# Designing an antibody Fv against a cupin domain-containing protein from Microbacteriaceae

Target: MSHGDVQLESENFRVTQWVLQPEEEIPLHLHEHHYVVVPLVNGTLKVVPTEGDSFELALTKGVAYERSAGAHHVVGNAGSEELRFLEVENLHTGLTG

Starting Fv, with heavy (HC) and light (LC) chains each numbered sequentially: VH: EVQLLESGGGLVQPGGSLRLSCAASGFTFSDYGMSWVRQAPGKGLEWVSAISWGGATTYYADSVKGRFTISRDNSKNTLYLQMNSLRAEDTAVYYCAKGQTYLDYWGQGTLVTVSS VL: DIQMTQSPSSLSASVGDRVTITCRASQSIFNYLNWYQQKPGKAPKLLIYAASSLRSGVPSRFSGSGSGTDFTLTISSLQPEDFATYYCQQVTIRPPWTFGQGTKVEIK

Every structure and binding effect here is computed, not measured.

## 1. HC S52K

The starting Fv is our first template, the best design so far. Its HC Ser52, in CDR-H2, packs against and hydrogen-bonds to target Glu23. How is binding affected by S52K?

Prediction: very negatively. No reliable pose emerges. Lysine complements glutamate in charge, but is probably too long for this spot.

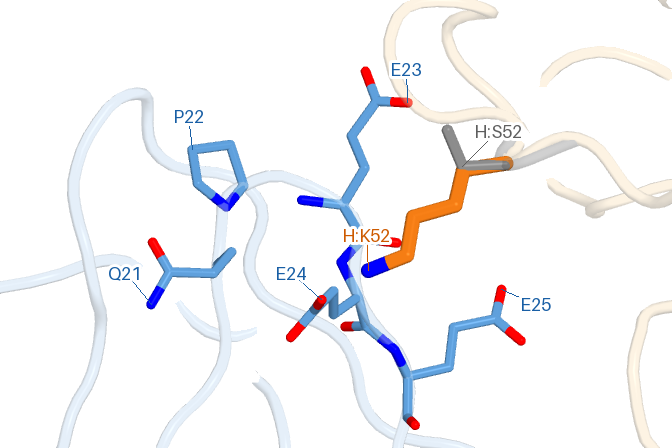
HC S52K overlaid on the template's pose near target Glu23, with the old side chain gray, the new one orange and the target blue. These views use one predicted model apiece and draw its polar contacts as dashes; a bond that most other predictions lack is treated as absent in the text.

## 2. HC G55K/LC R94L

HC Gly55 hydrogen-bonds through its backbone to target Glu23, and LC Arg94 in CDR-L3 rests on target Met1. Does this variant gain or lose affinity?

Prediction: it loses a great deal. The complex cannot be modelled with confidence. The CDR-H2 turn may need glycine, but either replacement could be responsible.

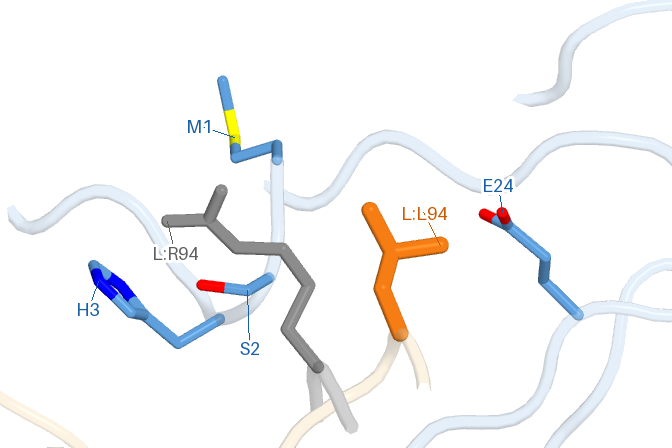
LC R94L near target Met1, Ser2, His3 and Glu24.

## 3. HC W53T

HC Trp53 lies across target Glu23, Glu25, Lys46, Gly76, Asn77 and Ala78. How would you characterise the outcome of W53T?

Prediction: severely impaired binding. No dependable pose is found, presumably because threonine cannot cover the surface that the broad indole ring does.

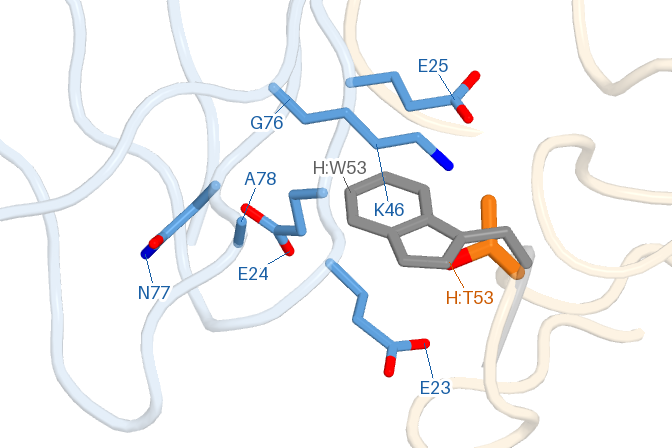
HC W53T overlaid on the template's pose near target Glu23, Lys46 and Asn77.

## 4. HC D31G/Y102V

HC Asp31 in CDR-H1 hydrogen-bonds to target Ser54 and, through its backbone, to Lys46. HC Tyr102 in CDR-H3 leans on target Leu28. What does D31G/Y102V do to complex formation?

Prediction: it is strongly disfavoured. The docking becomes uncertain. Losing the carboxylate beside target Lys46 is a plausible cause, though the valine may contribute.

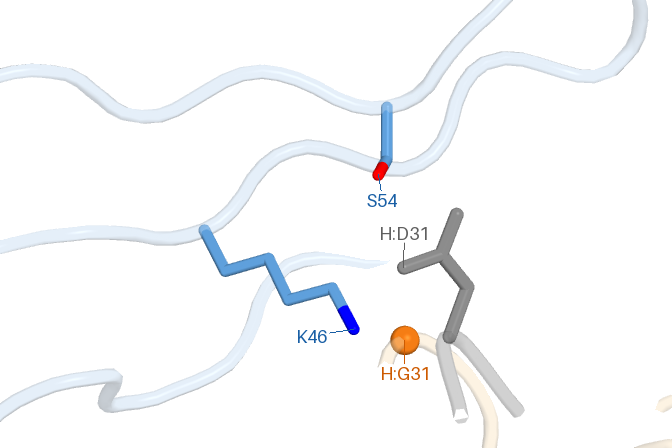
HC D31G near target Lys46 and Ser54.

## 5. LC Y49R

LC Tyr49, a framework residue, packs against target Leu28. For binding, is Y49R an upgrade or a downgrade?

Prediction: a downgrade. Arginine still reaches Leu28, but a flexible, charged chain probably suits leucine less well than an aromatic ring does.

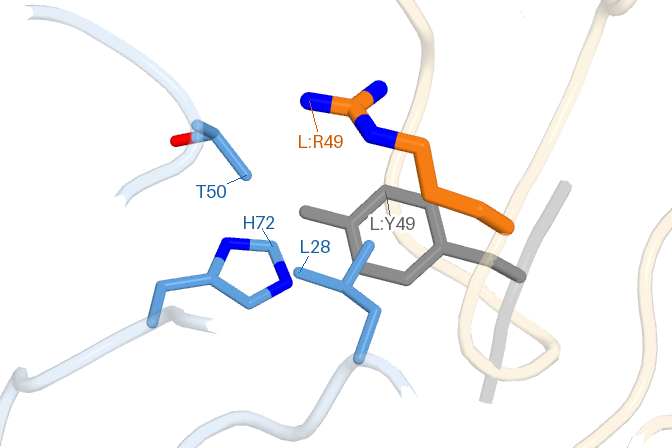
LC Y49R near target Leu28, Thr50 and His72.

## 6. HC S52P

HC Ser52 offers its hydroxyl to target Glu23. Does S52P disrupt association?

Prediction: no, association is essentially unaffected. Proline packs against Glu23 without the hydrogen bond. HC Thr57 also loses its bond to target Pro22, and LC Ile93 its contact with target Trp18. Taken with the lysine result, this suggests that compactness matters more here than the hydroxyl.

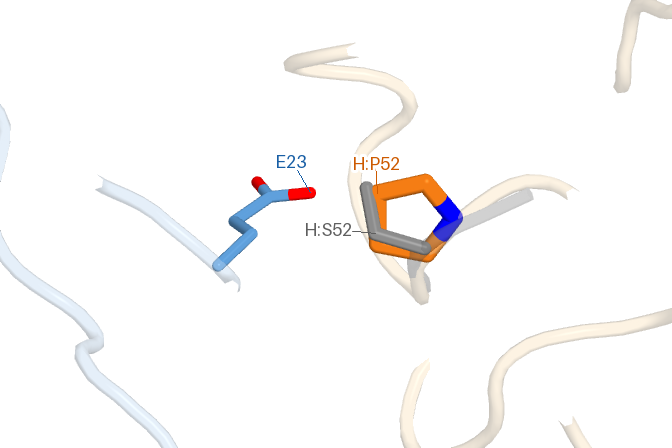
HC S52P beside target Glu23.

## 7. HC Y59R

HC Tyr59 in CDR-H2 only grazes target Glu24. How does Y59R affect binding?

Prediction: it doesn't, really. Arginine forms a salt bridge with Glu24, but at the rim of the interface this may only repay the cost of shedding water. The template stays.

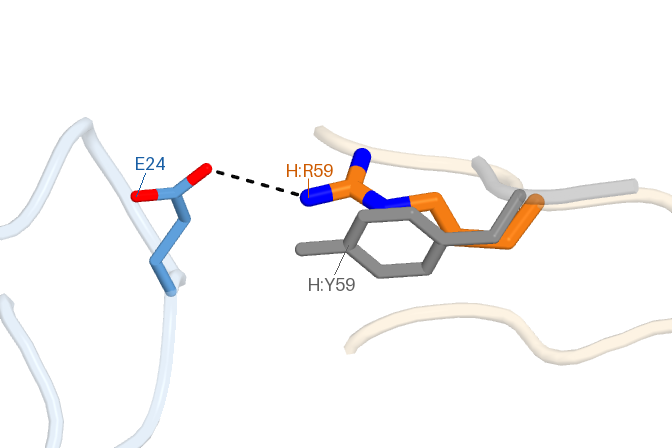
HC Y59R beside target Glu24.

## 8. HC G55V/LC Y32I

HC Gly55 binds target Glu23 through its backbone, while LC Tyr32 in CDR-L1 sits against target Pro27. Is affinity gained or lost?

Prediction: much is lost. No credible pose remains. Branched valine may strain the turn and isoleucine lacks a ring to set against proline, but we cannot separate these effects.

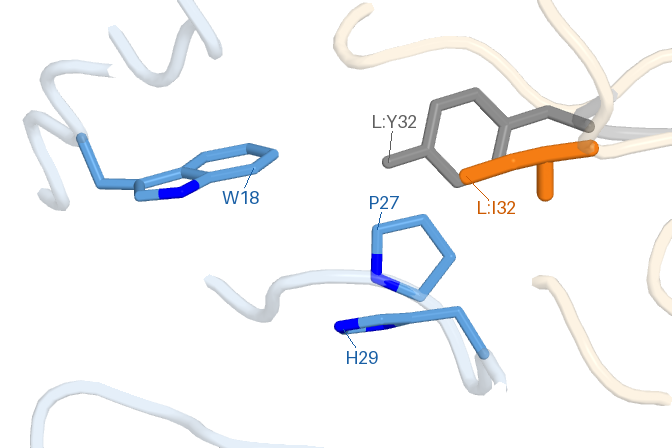
LC Y32I overlaid on the template's pose near target Trp18, Pro27 and His29.

## 9. LC I93Y

LC Ile93 in CDR-L3 touches target Ser2, His3 and Trp18. What is the binding outcome of I93Y?

Prediction: unchanged binding. Tyrosine packs on His3 and Pro27 and makes a backbone hydrogen bond to His3, but leaves Ser2 and Trp18. The exchange looks even, and isoleucine stays.

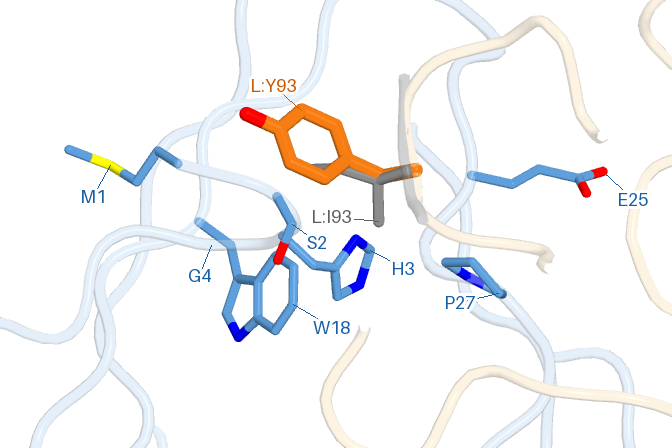
LC I93Y near target Ser2, His3, Trp18 and Pro27.

## 10. HC W53D

HC Trp53 spans the target patch that includes Glu23, Glu25 and Lys46. What do you expect of complex formation with W53D?

Prediction: it is heavily disfavoured. The model settles on no trustworthy pose. Like threonine, aspartate probably covers too little, and the nearby glutamates may repel it.

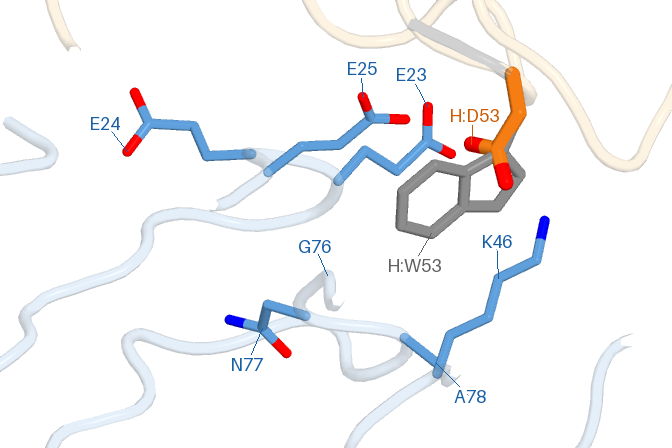
HC W53D overlaid on the template's pose near target Glu23, Glu25 and Lys46.

## 11. HC T57R

HC Thr57 in CDR-H2 hydrogen-bonds to the backbone of target Pro22. Is T57R an upgrade or a downgrade?

Prediction: an upgrade. Arginine keeps that bond and also lies along target Glu23 and Glu24. Its reach and positive charge probably suit this acidic strand. This design becomes the template.

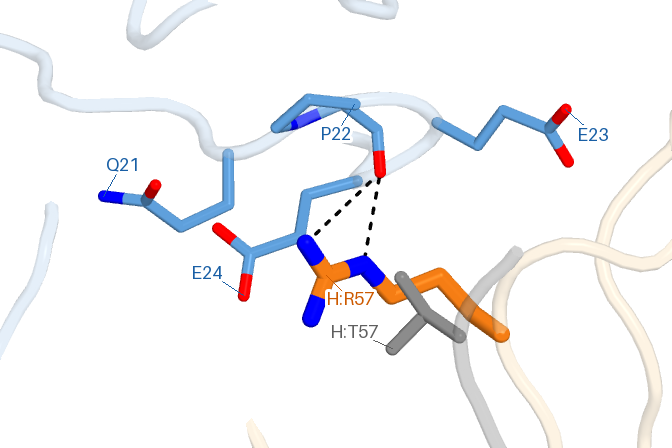
HC T57R near target Pro22, Glu23 and Glu24.

## 12. HC Q100R/LC Y32W

HC Gln100 in CDR-H3 hydrogen-bonds to target Glu25, and LC Tyr32 now contacts target Pro27 and His29. Does this pair disrupt association?

Prediction: yes, association is weakened. Arginine gains a salt bridge to Glu25 and a bond to the Glu23 backbone, but tryptophan leaves Pro27 and merely brushes Leu28 and His29. The lost packing may outweigh the gain, though neither replacement is tested alone.

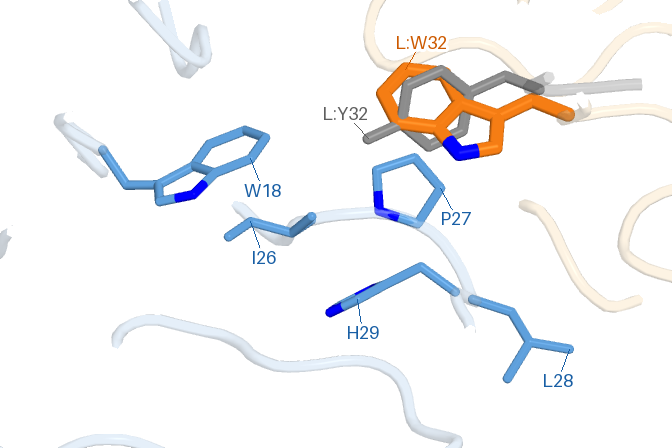
LC Y32W near target Pro27, Leu28 and His29.

## 13. HC A56K/Y102F

HC Ala56 in CDR-H2 packs on target Glu23 and bonds to it through its backbone. HC Tyr102 touches target Leu28 and Thr50. How is binding affected?

Prediction: hardly at all. Both new residues preserve the old contacts, suggesting that lysine fits and the tyrosine hydroxyl is dispensable. The template stays.

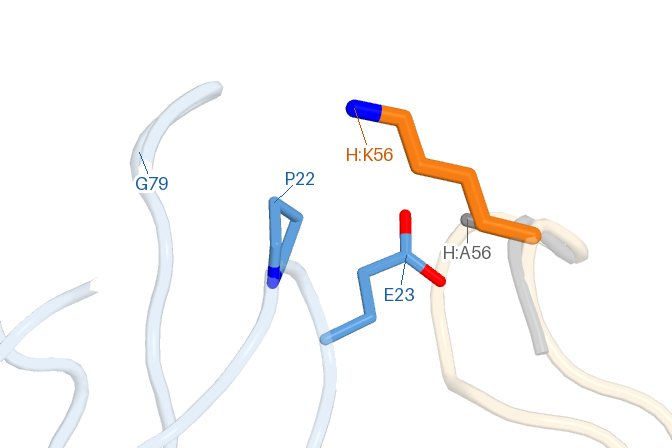
HC A56K near target Pro22, Glu23 and Gly79.

## 14. HC A56K/Y102S

Again we replace HC Ala56, on target Glu23, and HC Tyr102, on target Leu28 and Thr50. Does this variant gain or lose affinity?

Prediction: it gains. Lysine keeps the Glu23 contacts, serine touches only Leu28, and HC Gln100 loses its bond to target Glu25. The comparison with design 13 favours serine over phenylalanine alongside Lys56, although the contacts do not explain why. Both replacements enter the template.

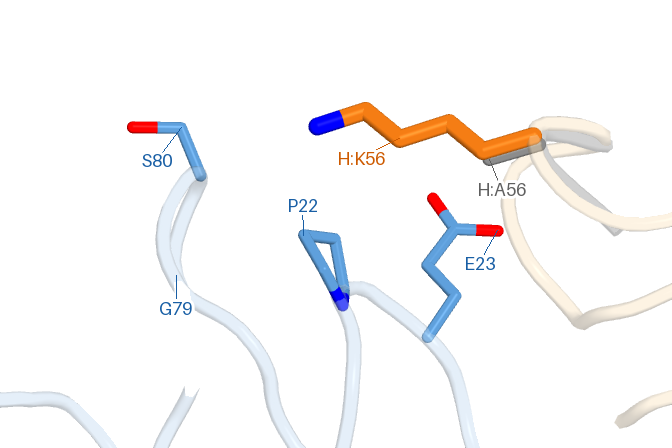
HC A56K near target Pro22, Glu23, Gly79 and Ser80.

## 15. HC D31Y/LC R94F

HC Asp31 hydrogen-bonds to target Lys46 and Ser54 and packs on Lys46. LC Arg94 now just skims target Glu24. How would you describe binding after both replacements?

Prediction: greatly impaired. Tyrosine keeps the backbone bond to Lys46 but only packs on Ser54, while phenylalanine rests on target His3. Each replacement removes a charge near an opposite one, so either could explain the loss.

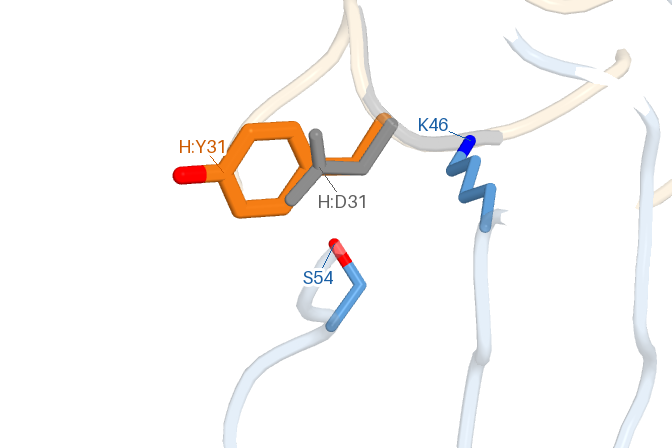
HC D31Y near target Lys46 and Ser54.

## 16. HC S102K/LC Y32G

HC Ser102 contacts target Leu28, and LC Tyr32 lies against target His3 and Pro27. What happens to complex formation?

Prediction: it is disfavoured. Lysine retains Leu28 and HC Gln100 regains its bond to target Glu25, but glycine makes no lasting contact. The missing ring is a likely, though unproven, cause.

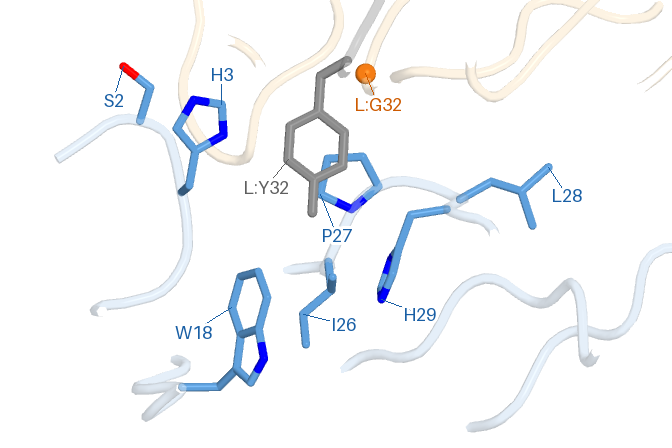
LC Y32G near target His3, Trp18 and Pro27.

## 17. LC Y49F

LC Tyr49 packs on target Leu28 and now hydrogen-bonds to target His72. Is Y49F an upgrade or a downgrade?

Prediction: neither, a sideways move. Phenylalanine packs on both residues, and LC Ser53 supplies a hydrogen bond to His72. Given the arginine result, the ring seems to be what counts. Tyrosine stays.

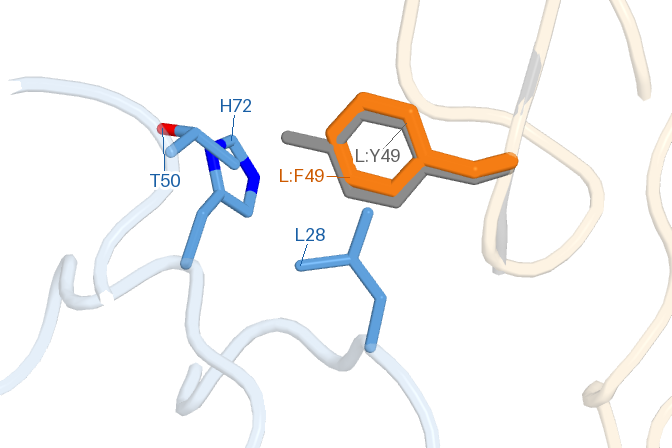
LC Y49F near target Leu28, Thr50 and His72.

## 18. LC T92G

LC Thr92 in CDR-L3 rests against target Ser2. Does T92G disrupt association?

Prediction: no, association is promoted. Glycine makes only glancing contact, and HC Trp53 loses target Glu25. However, LC Tyr32, Tyr49 and Val91 gain packing on target Trp18, His29 and Pro27, respectively. Removing the side chain may let the LC settle closer. This design becomes the template.

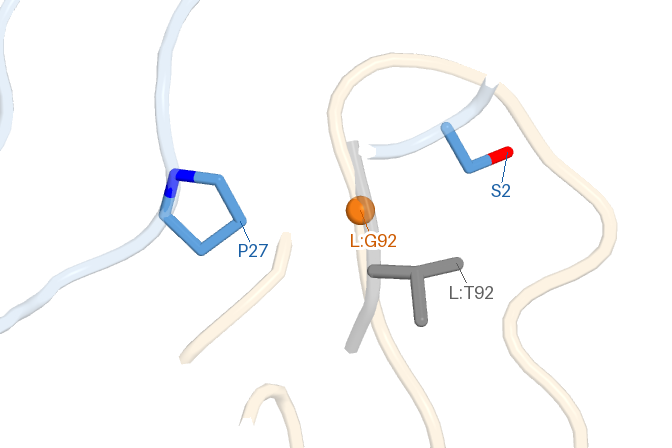
LC T92G near target Ser2 and Pro27.

## What does this target want from a binder?

The best design carries HC A56K/T57R/Y102S and LC T92G. It is predicted to bind far better than the starting Fv, with a confidently modelled interface.

Final sequence: VH: EVQLLESGGGLVQPGGSLRLSCAASGFTFSDYGMSWVRQAPGKGLEWVSAISWGGKRTYYADSVKGRFTISRDNSKNTLYLQMNSLRAEDTAVYYCAKGQTSLDYWGQGTLVTVSS VL: DIQMTQSPSSLSASVGDRVTITCRASQSIFNYLNWYQQKPGKAPKLLIYAASSLRSGVPSRFSGSGSGTDFTLTISSLQPEDFATYYCQQVGIRPPWTFGQGTKVEIK

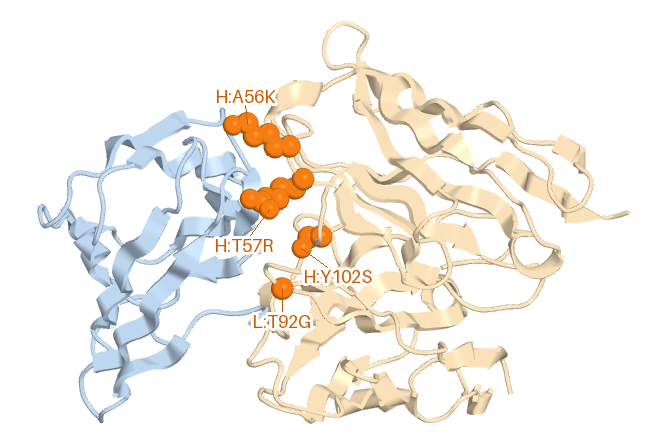
The final complex, with the target pale blue, the binder pale orange and side chains changed from the start as orange spheres.

Against the target's acidic Glu23–Glu25 stretch, the predictions favour a CDR-H2 with a compact residue at HC 52, a broad tryptophan at 53 and arginine at 57. Lysine is accommodated at 56, and the backbone of HC 54–56 holds target Glu23. Keeping HC Gly55 is prudent, as is keeping HC Asp31 and LC Arg94, which end up in salt bridges with target Lys46 and Glu24, although all three were replaced only in pairs.

Around target Pro27, Leu28 and His29, the predictions favour an aromatic ring at LC 49, serine at HC 102 and, less certainly, tyrosine at LC 32. Glycine at LC 92 appears to make room for neighbouring residues to pack, while LC Ile93 covers the target's N-terminus and Trp18.

The predictions argue against lysine at HC 52, small polar residues at HC 53 and arginine at LC 49. They also caution against adding charge for its own sake, since a new salt bridge does not always improve modelled binding.